# Fitting an antibody to an acidic surface with greasy patches

The site on this Mycoplasma DUF1292 domain-containing protein posed an awkward chemical problem: many carboxylates interspersed with exposed aromatic and aliphatic side chains. A binder has to cover the greasy parts without stranding charged groups away from water. The binder here was an antibody Fv, varied by one or two swaps at a time.

Target sequence: MQINLNDKTRKITIQDDNGKETEITILFDFEENGDTYLLGVLADLETVVGLKKQNDIYIEIPEDEWEIVEEVFNDFLENNEIITE

Starting Fv: VH: EVQLQESGPSLVKPSQTLSLTCSVTGDSISSYYPSWIRKFPGNKLEYMGYIDDSGGAYYHPSLKSRISITRDTSKNQYYLQLNSVTTEDTATYYCASSPLQVWGAGTTVTVSS VL: DIVLTQSPATLSVTPGDSVSLSCRASQSVYPFLHWYQQKSHESPRLLIKYVGFLESGIPSRFSGSGSGTDFTLSINSVETEDFGMYFCQQLFRLPRTFGGGTKLEIK

This is the structural model for those sequences.
Amino acid sequence: MQINLNDKTRKITIQDDNGKETEITILFDFEENGDTYLLGVLADLETVVGLKKQNDIYIEIPEDEWEIVEEVFNDFLENNEIITE
Amino acid sequence: EVQLQESGPSLVKPSQTLSLTCSVTGDSISSYYPSWIRKFPGNKLEYMGYIDDSGGAYYHPSLKSRISITRDTSKNQYYLQLNSVTTEDTATYYCASSPLQVWGAGTTVTVSS
Amino acid sequence: DIVLTQSPATLSVTPGDSVSLSCRASQSVYPFLHWYQQKSHESPRLLIKYVGFLESGIPSRFSGSGSGTDFTLSINSVETEDFGMYFCQQLFRLPRTFGGGTKLEIK
């Protein structure tokens, strides 16, 4: 599947720890052990943002949970093409 | 295909404002958010910042007080302003697409008395 | 800021040699690391995305690997057009940072 970084339907806005709004383009999300994980890129369309959703709140993915996220991301890259059209 | 070309002065005096233009051909810039990158003498690269679709910008923290990135979509141009330059701002300045797949040719700016 | 340290600074080789270029990060950035090539009098060119995925049009003699903080760009049988600078870049945290580069030159 092709993931177009210019697809505006993939854009969301989140609030960071300092109250600053940040625009994210979603690559994909997945569930693991009842938690939802979201990977996207910032408005530069390259810098990665990894978030974990718990009880309707987004937090940074904890360091000890990145190994699982990395495995899913590698599978995503093998099966999908990221484009900017 | 997309092409980017930087233009502006090659020599700027200390304390002045450096102003550069990135001209985009082949596509509208509403589909791209060019970034500015510079390469110092000695080959060190620094990512300076970008402007997003809403007009918000990200700037490198060391430059935030004196940098401005703007655009004019009717001209397919992006602009870099860097205020209060010093000799440490001598570098080759690039604009590049997002993601950084297509780079302009670069323009060398010397800051000297 | 995440510091990327590239080694060696200069690598002198004969065409046909196989080489490996190192990039070490001050903290884990896996798999959010790209590699760029810059030949003399040219702009940087994206070679490899996300540690190991070749950009379209890049010859298969290029490959990337790594995990955690340690990453490697490999060139199997260097060709004359491969001489130039090579930079790694991390995409994990702002500000995005580049390594100091490795110069690949003819022996």
């Amino acid at each position: 599947m092709q993931i177009n970084l210019n697809d505006k339907t993939r854009k969301i806005t989140i609030q960071d720890d300092n109250g600053k709004e940040t625009e994210i383009t979603i690559l994909f999300d997945f569930e693991e052990n009842g938690d939802t994980y979201l990977l996207g890129v910032l408005a530069d369309l390259e810098t990665v943002v990894g978030l974990k959703k718990q009880n309707d709140i987004y937090i940074e993915i904890p360091e000890d949970e990145w190994e699982i996220v990395e495995e899913v991301f590698n599978d995503f890259l093998e099966n999908n093409e990221i484009i900017t059209e | 295909e997309v092409q980017l070309q930087e233009s502006g002065p090659s020599l700027v005096k200390p304390s002045q404002t450096l102003s550069l233009t990135c001209s985009v051909t082949g596509d509208s810039i509403s589909s791209y958010y060019p970034s500015w990158i510079r390469k110092f003498p000695g080959n060190k690269l620094e990512y300076m910042g970008y402007i997003d679709d809403s007009g918000g910008a990200y700037y490198h923290p060391s430059l935030k007080s004196r940098i401005s990135i703007t655009r004019d979509t009717s001209k397919n141009q992006y602009y870099l302003q860097l205020n209060s330059v010093t000799t440490e701002d001598t570098a080759t300045y690039y604009c590049a697409s997002s993601p950084l797949q297509v780079w302009g040719a670069g323009t060398t700016v010397t800051v000297s008395s | 800021d995440i510091v990327l340290t590239q080694s060696p600074a200069t690598l002198s080789v004969t065409p046909g040699d196989s080489v490996s270029l190192s990039c070490r990060a001050s903290q884990s950035v896996y798999p959010f690391l790209h590699w760029y090539q810059q030949k003399s009098h040219e702009s940087p060119r994206l070679l490899i995305k996300y540690v190991g995925f070749l950009e379209s049009g890049i010859p298969s003699r290029f490959s990337g690997s790594g995990s955690g903080t340690d990453f490697t760009l490999s060139i199997n049988s260097v060709e004359t057009e491969d001489f130039g600078m090579y930079f790694c870049q991390q995409l994990f945290r702002l500000p995005r940072t580049f390594g100091g580069g490795t110069k690949l030159e003819i022996k």

The structures and binding changes below all came from a model's predictions, and none was measured. Residues marked heavy or light belong to the antibody, and numbering runs sequentially along each chain rather than following an antibody scheme. The starting Fv served as the first running best.

## 1. Heavy Asp53Leu

Heavy Asp53Leu gave a large predicted loss. The aspartate, in CDR-H2, had formed salt bridges with target Lys8 and Lys11, and the variant could not be placed reliably on the target. Leucine is similar in size but uncharged, so it probably left those lysines facing a hydrocarbon where they had had a counter-charge.

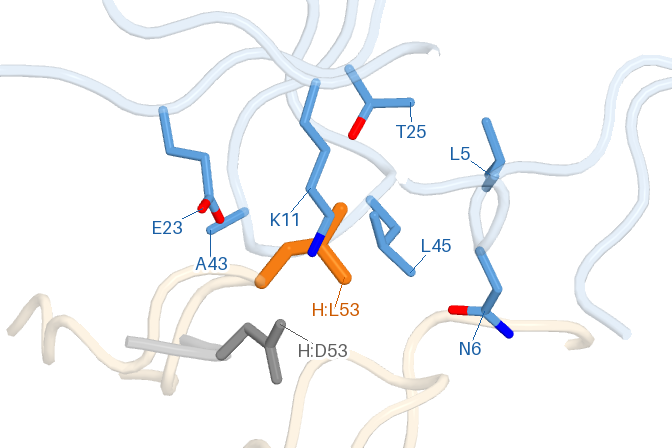
Heavy Asp53Leu is laid onto the earlier pose near target Lys11, Glu23 and Leu45, with the old side chain gray, the new one orange and target residues blue. Dashes in these pictures mark polar contacts in a single prediction; only those that persist from model to model count as bonds in the text.

## 2. Heavy Ser31Asn + light Phe92Val

With heavy Ser31Asn + light Phe92Val, the modelled interaction got much weaker. Heavy Ser31 in CDR-H1 had only grazed target Asn6, whereas light Phe92 in CDR-L3 had rested against target Trp66. A short valine would struggle to replace that ring-to-ring contact, making it the likelier culprit. However, the swaps came together, and there was no dependable pose to inspect.

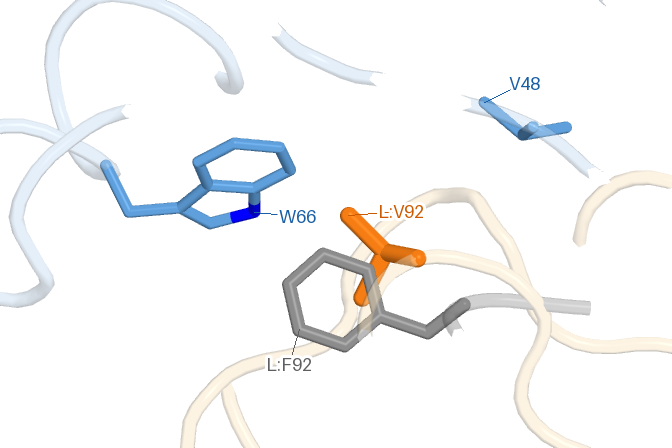
Light Phe92Val is shown with target Val48 and Trp66.

## 3. Heavy Tyr32Leu

Heavy Tyr32Leu left predicted binding about the same and was not kept. Neither side chain made a lasting contact with the target. Belonging to a CDR, here CDR-H1, does not necessarily put a residue in the interface.

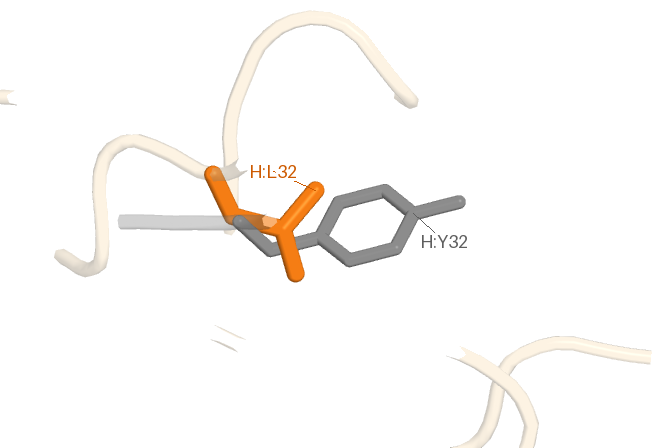
Heavy Tyr32Leu is shown with the old binder laid onto the new pose and no target residue near enough to draw.

## 4. Light Gln89Arg + light Arg96Tyr

Light Gln89Arg + light Arg96Tyr made the Fv far less likely to bind, by the model. Within CDR-L3, light Gln89 had just brushed target Glu46, while light Arg96 had lain against target Asp44 and Glu46 and formed salt bridges with them. The pair preserved the net charge but moved it, and no convincing complex emerged. Perhaps the charge needed its original position, although an arginine at light 89 might have been disruptive in itself.

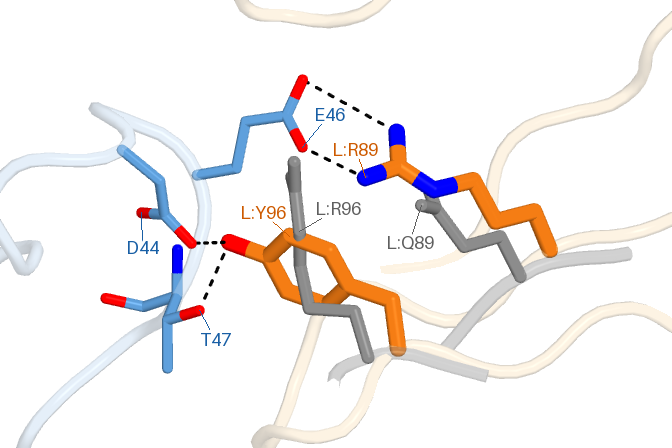
Light Gln89Arg and Arg96Tyr appear beside target Asp44, Glu46 and Thr47.

## 5. Heavy Ser98His

The modelled interaction weakened sharply with heavy Ser98His. This CDR-H3 serine had hydrogen-bonded to the backbone of target Asp44 and sat against target Leu45. The variant's pose was too uncertain to read, but a plausible explanation is that an imidazole could not fit where a small hydroxyl had approached the main chain so closely.

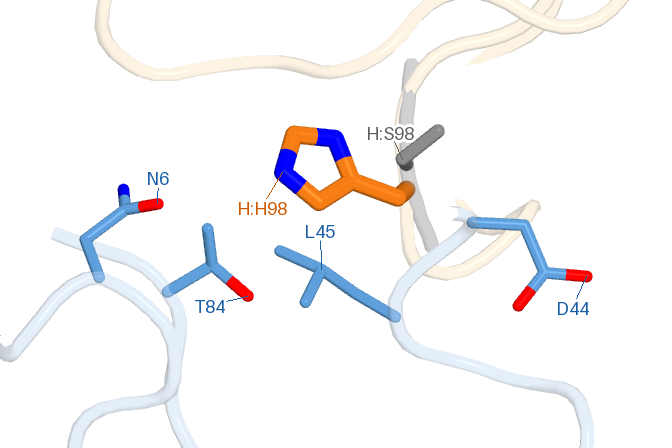
Heavy Ser98His is shown with target Asn6, Asp44, Leu45 and Thr84.

## 6. Light Arg93Lys

Light Arg93Lys produced no appreciable predicted change, so the arginine stayed. Both residues made only glancing contact with target Thr47 from CDR-L3. Since both are long and positive, the trial said little about whether charge mattered here.

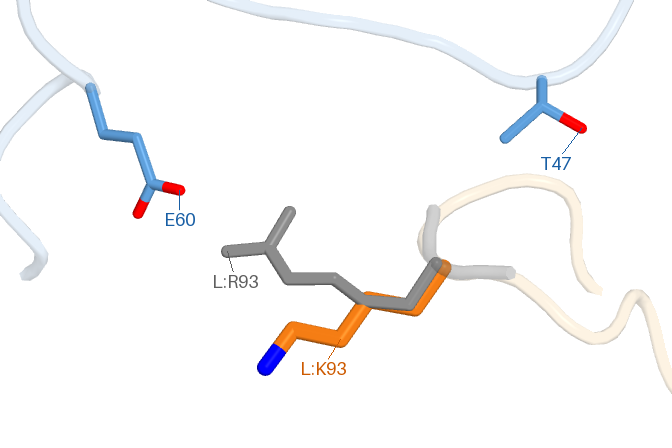
Light Arg93Lys is shown near target Thr47 and Glu60.

## 7. Heavy Leu100Val + light Phe32Tyr

A large predicted loss followed heavy Leu100Val + light Phe32Tyr. Heavy Leu100 in CDR-H3 had hardly reached target Glu46, but light Phe32 in CDR-L1 had nestled among target Val48, Trp66 and Phe73. Adding a hydroxyl in such greasy surroundings could crowd them or bury an unpaired polar group. That remained a guess, since the model found no settled pose and the valine might have altered its own loop.

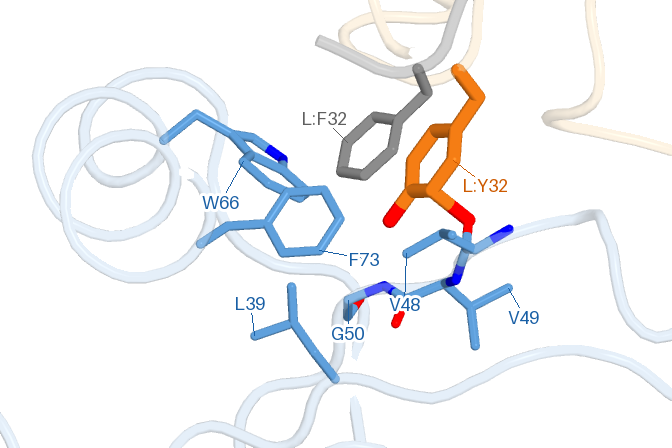
Light Phe32Tyr is shown among target Leu39, Val48, Trp66 and Phe73.

## 8. Heavy Tyr33Val + heavy Ala57Thr

With heavy Tyr33Val + heavy Ala57Thr, the modelled interaction got stronger, and both swaps entered the running best. In CDR-H1, heavy Tyr33 had hydrogen-bonded to target Lys11 and touched target Leu45. Valine gave up the hydrogen bond but fitted against target Asp44 as well as Leu45. Heavy position 57, in CDR-H2, had no steady contact before or after.

Elsewhere, light Phe32 picked up target Leu39, and heavy Asp52 no longer sat close to the like charge of target Glu23. The smaller side chain may have let the Fv seat itself better, but an indirect contribution from the threonine could not be excluded.

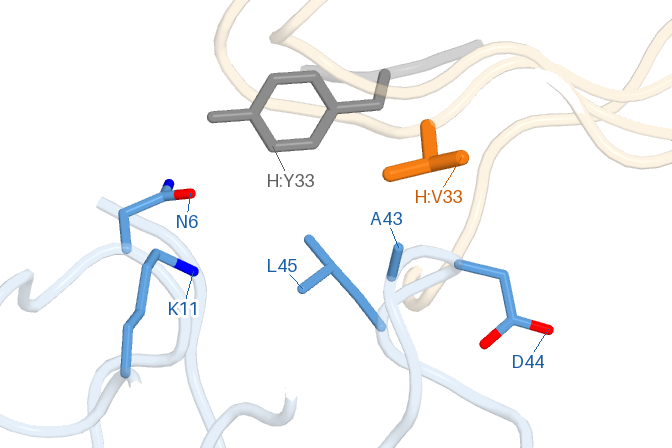
Heavy Tyr33Val is shown with target Lys11, Asp44 and Leu45.

## 9. Light Leu91Arg

Light Leu91Arg left the Fv much less likely to bind, by the model. The CDR-L3 leucine had leaned on target Glu46, with its backbone hydrogen-bonded to that of target Val48. Arginine looks attractive beside a glutamate, yet it yielded no trustworthy pose. The longer side chain may have lacked room, and it would also have added positive charge near light Arg96.

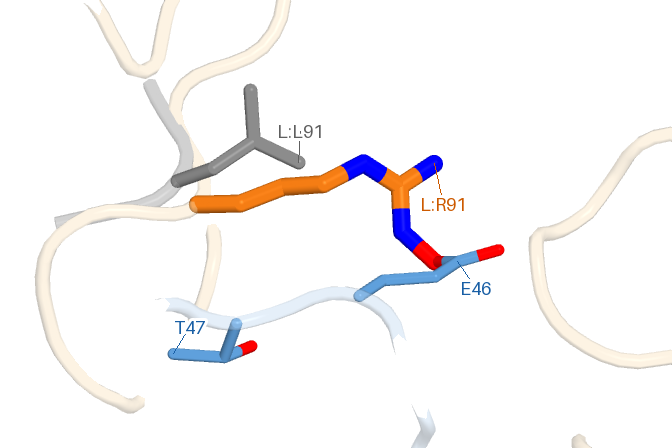
Light Leu91Arg is shown beside target Glu46 and Thr47.

## 10. Light Phe53Tyr

Light Phe53Tyr brought a predicted gain and was carried forward. From CDR-L2, the phenylalanine had touched target Leu77 and Glu78, whereas the tyrosine kept only Leu77. The contacts did not explain the gain. A hydroxyl may simply have suited this polar edge of the hydrophobic patch.

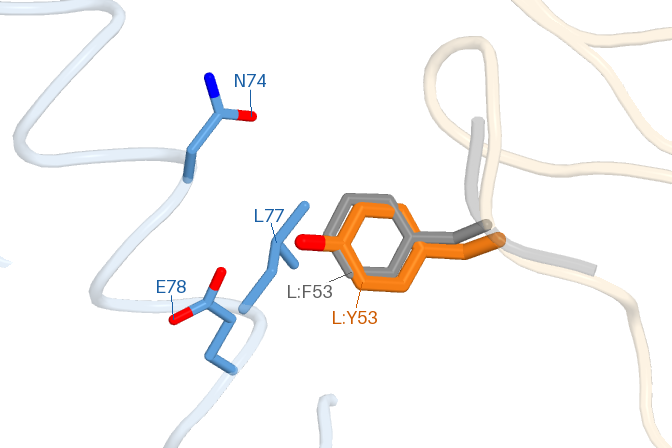
Light Phe53Tyr is shown with target Asn74, Leu77 and Glu78.

## 11. Heavy Ser31Asp + light Arg96Leu

For heavy Ser31Asp + light Arg96Leu, the modelled interaction was far weaker. Heavy position 31 traded a backbone hydrogen bond to target Asn6 for a salt bridge with target Lys8. Light Leu96 still touched target Glu46 and Thr47, but lacked the arginine's salt bridges to Asp44 and Glu46 and its hydrogen bond to Thr47.

The surroundings shifted too. Heavy Val33 came away from target Asp44 and Leu45, and heavy Asp52 moved back near target Glu23. Heavy Tyr47 gained a hydrogen bond to target Asp44 and heavy Asp53 a salt bridge to target Lys11, but these apparently could not compensate.

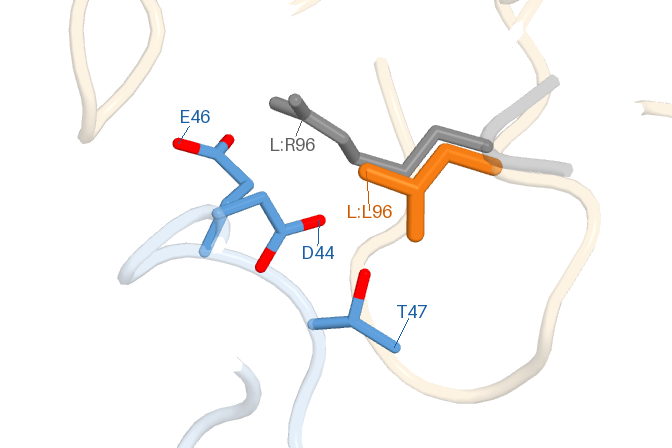
Light Arg96Leu is shown against target Asp44, Glu46 and Thr47.

## 12. Light Phe32Gly + light Tyr50Asp

Light Phe32Gly + light Tyr50Asp caused a steep predicted loss. Light Phe32 had contacted target Leu39, Val48, Trp66 and Phe73, and light Tyr50 in CDR-L2 had covered target Phe73 and Leu77. Glycine would leave a hole, while aspartate would put a charge against hydrocarbon on an already acidic protein. Either could explain why the model could not dock the variant with confidence.

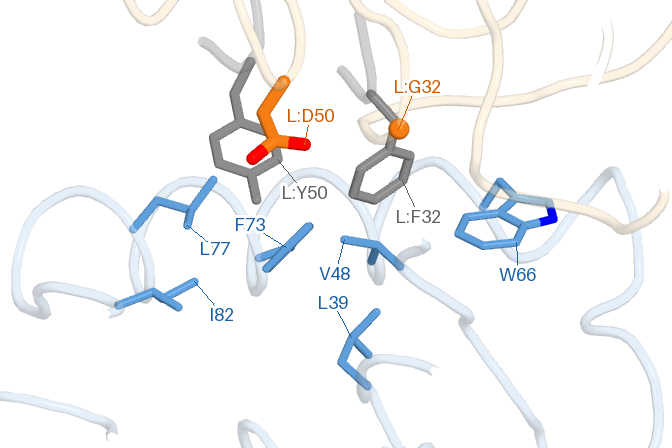
Light Phe32Gly and Tyr50Asp are shown with target Leu39, Val48, Trp66, Phe73 and Leu77.

## 13. Light Tyr30His

Light Tyr30His made the Fv more likely to bind, by the model, and joined the running best. The CDR-L1 tyrosine had lain against target Glu70 and hydrogen-bonded to target Asn74. Histidine instead hydrogen-bonded to target Glu63, Trp66 and Glu70, while packing against the latter two. A compact ring whose nitrogens can donate or accept hydrogen bonds seemed well matched to this acidic and aromatic stretch of helix.

Across the interface, heavy Ser98 came into contact with target Glu46, and heavy Pro99 exchanged that residue for target Leu5.

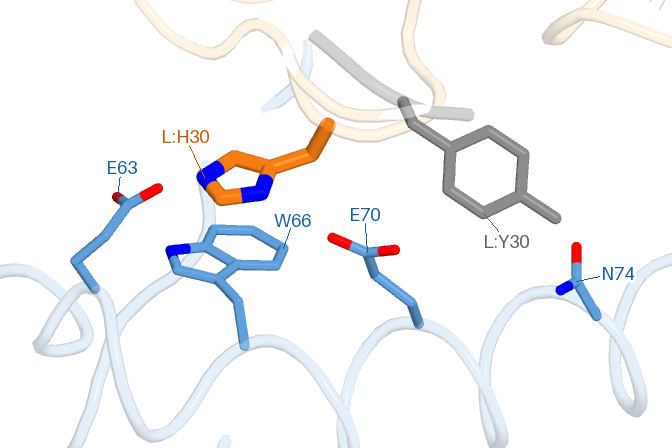
Light Tyr30His is shown with target Glu63, Trp66, Glu70 and Asn74.

## 14. Light Leu91Tyr

The modelled interaction got weaker with light Leu91Tyr. Tyrosine retained the contact with target Glu46 and the backbone hydrogen bond to target Val48, and even added packing against Val48. However, light Arg96 lost its hydrogen bond to target Thr47. Together with the arginine tried here earlier, this suggested a position with little room for anything larger than leucine.

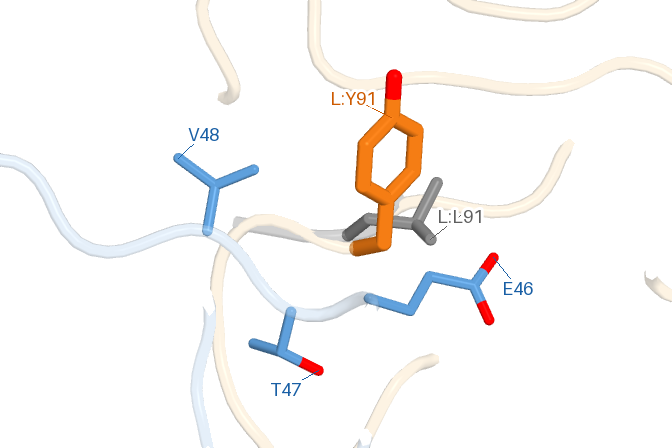
Light Leu91Tyr is shown with target Glu46, Thr47 and Val48.

## 15. Light Arg96His

Light Arg96His gave a large predicted loss. Histidine kept the packing against target Glu46 and the hydrogen bond to target Thr47, but not the salt bridges to Asp44 and Glu46. Light His30 also lost target Trp66 and light Phe32 lost target Leu39, although heavy Asp53 gained a salt bridge with target Lys11.

This swap tested the position alone. Histidine is shorter than arginine and mostly neutral, so the result pointed to a need for reach and positive charge, which the tyrosine and leucine tried here had not combined either.

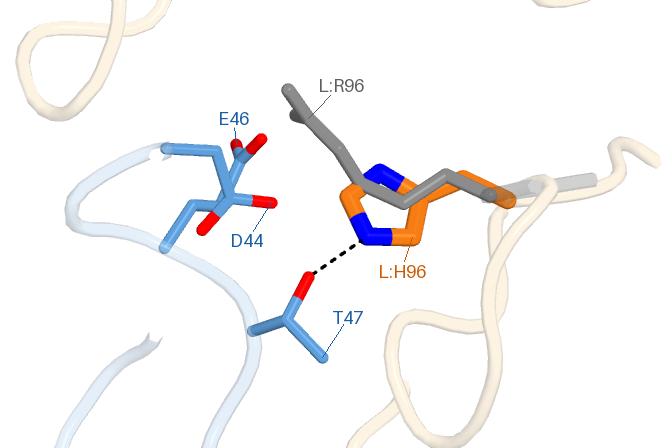
Light Arg96His is shown beside target Asp44, Glu46 and Thr47.

## 16. Heavy Asp52Ser + light Arg96His

Heavy Asp52Ser + light Arg96His was far less likely to bind than the running best, by the model. In CDR-H2, the serine touched target Ala43 just as the aspartate had. Light His96 again held target Glu46 and Thr47 without forming salt bridges. Removing a negative charge from the heavy chain did not rescue the histidine, whose effect alone could account for the result.

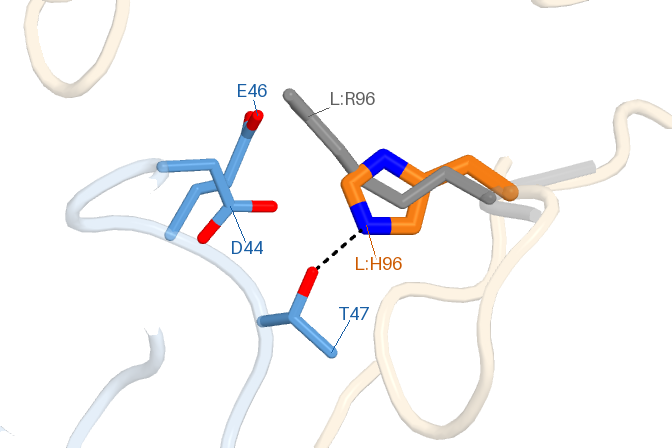
Light Arg96His, from the paired swap, is shown with target Asp44, Glu46 and Thr47.

## What this target wants from a binder

The best design carried heavy Tyr33Val + heavy Ala57Thr + light Tyr30His + light Phe53Tyr. Its modelled interaction was much stronger than that of the starting Fv, and its interface was predicted with confidence.

Final Fv: VH: EVQLQESGPSLVKPSQTLSLTCSVTGDSISSYVPSWIRKFPGNKLEYMGYIDDSGGTYYHPSLKSRISITRDTSKNQYYLQLNSVTTEDTATYYCASSPLQVWGAGTTVTVSS VL: DIVLTQSPATLSVTPGDSVSLSCRASQSVHPFLHWYQQKSHESPRLLIKYVGYLESGIPSRFSGSGSGTDFTLSINSVETEDFGMYFCQQLFRLPRTFGGGTKLEIK

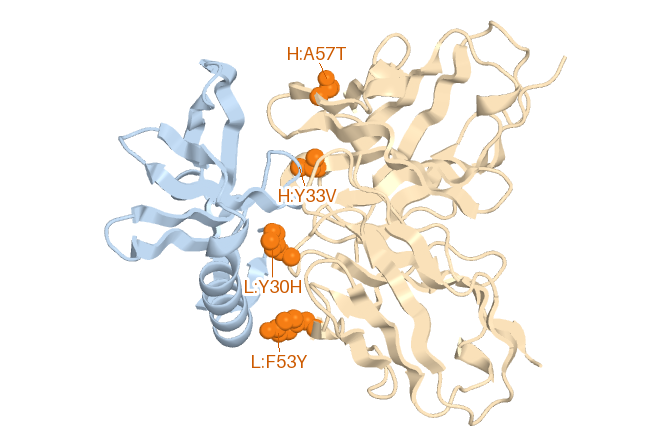
The final complex shows the target in pale blue and the binder in pale orange, with side chains that differ from the start as orange spheres.

At the target's acidic loop, the predictions favored arginine at light 96, pairing with Asp44 and Glu46. Around it they favored modest side chains: leucine at light 91, serine at heavy 98, which ended up hydrogen-bonded to target Glu46, and valine at heavy 33, though that was only tested alongside heavy Thr57.

Over the hydrophobic patch of target Leu39, Val48, Trp66, Phe73 and Leu77, the favored designs kept aromatic rings at light 32, 50 and 92, each altered only in paired swaps. At its edges, the model preferred rings with polar groups: histidine at light 30 and tyrosine at light 53. Aspartate beat leucine at heavy 53 in the starting Fv, but by the end it had no salt bridge and lay near target Glu23, so its role was less certain.

The predictions argued against neutralizing light 96, enlarging light 91 or heavy 98, and stripping rings from the hydrophobic patch. Even on this acidic target, they gave no support to adding positive charge simply because a carboxylate was nearby.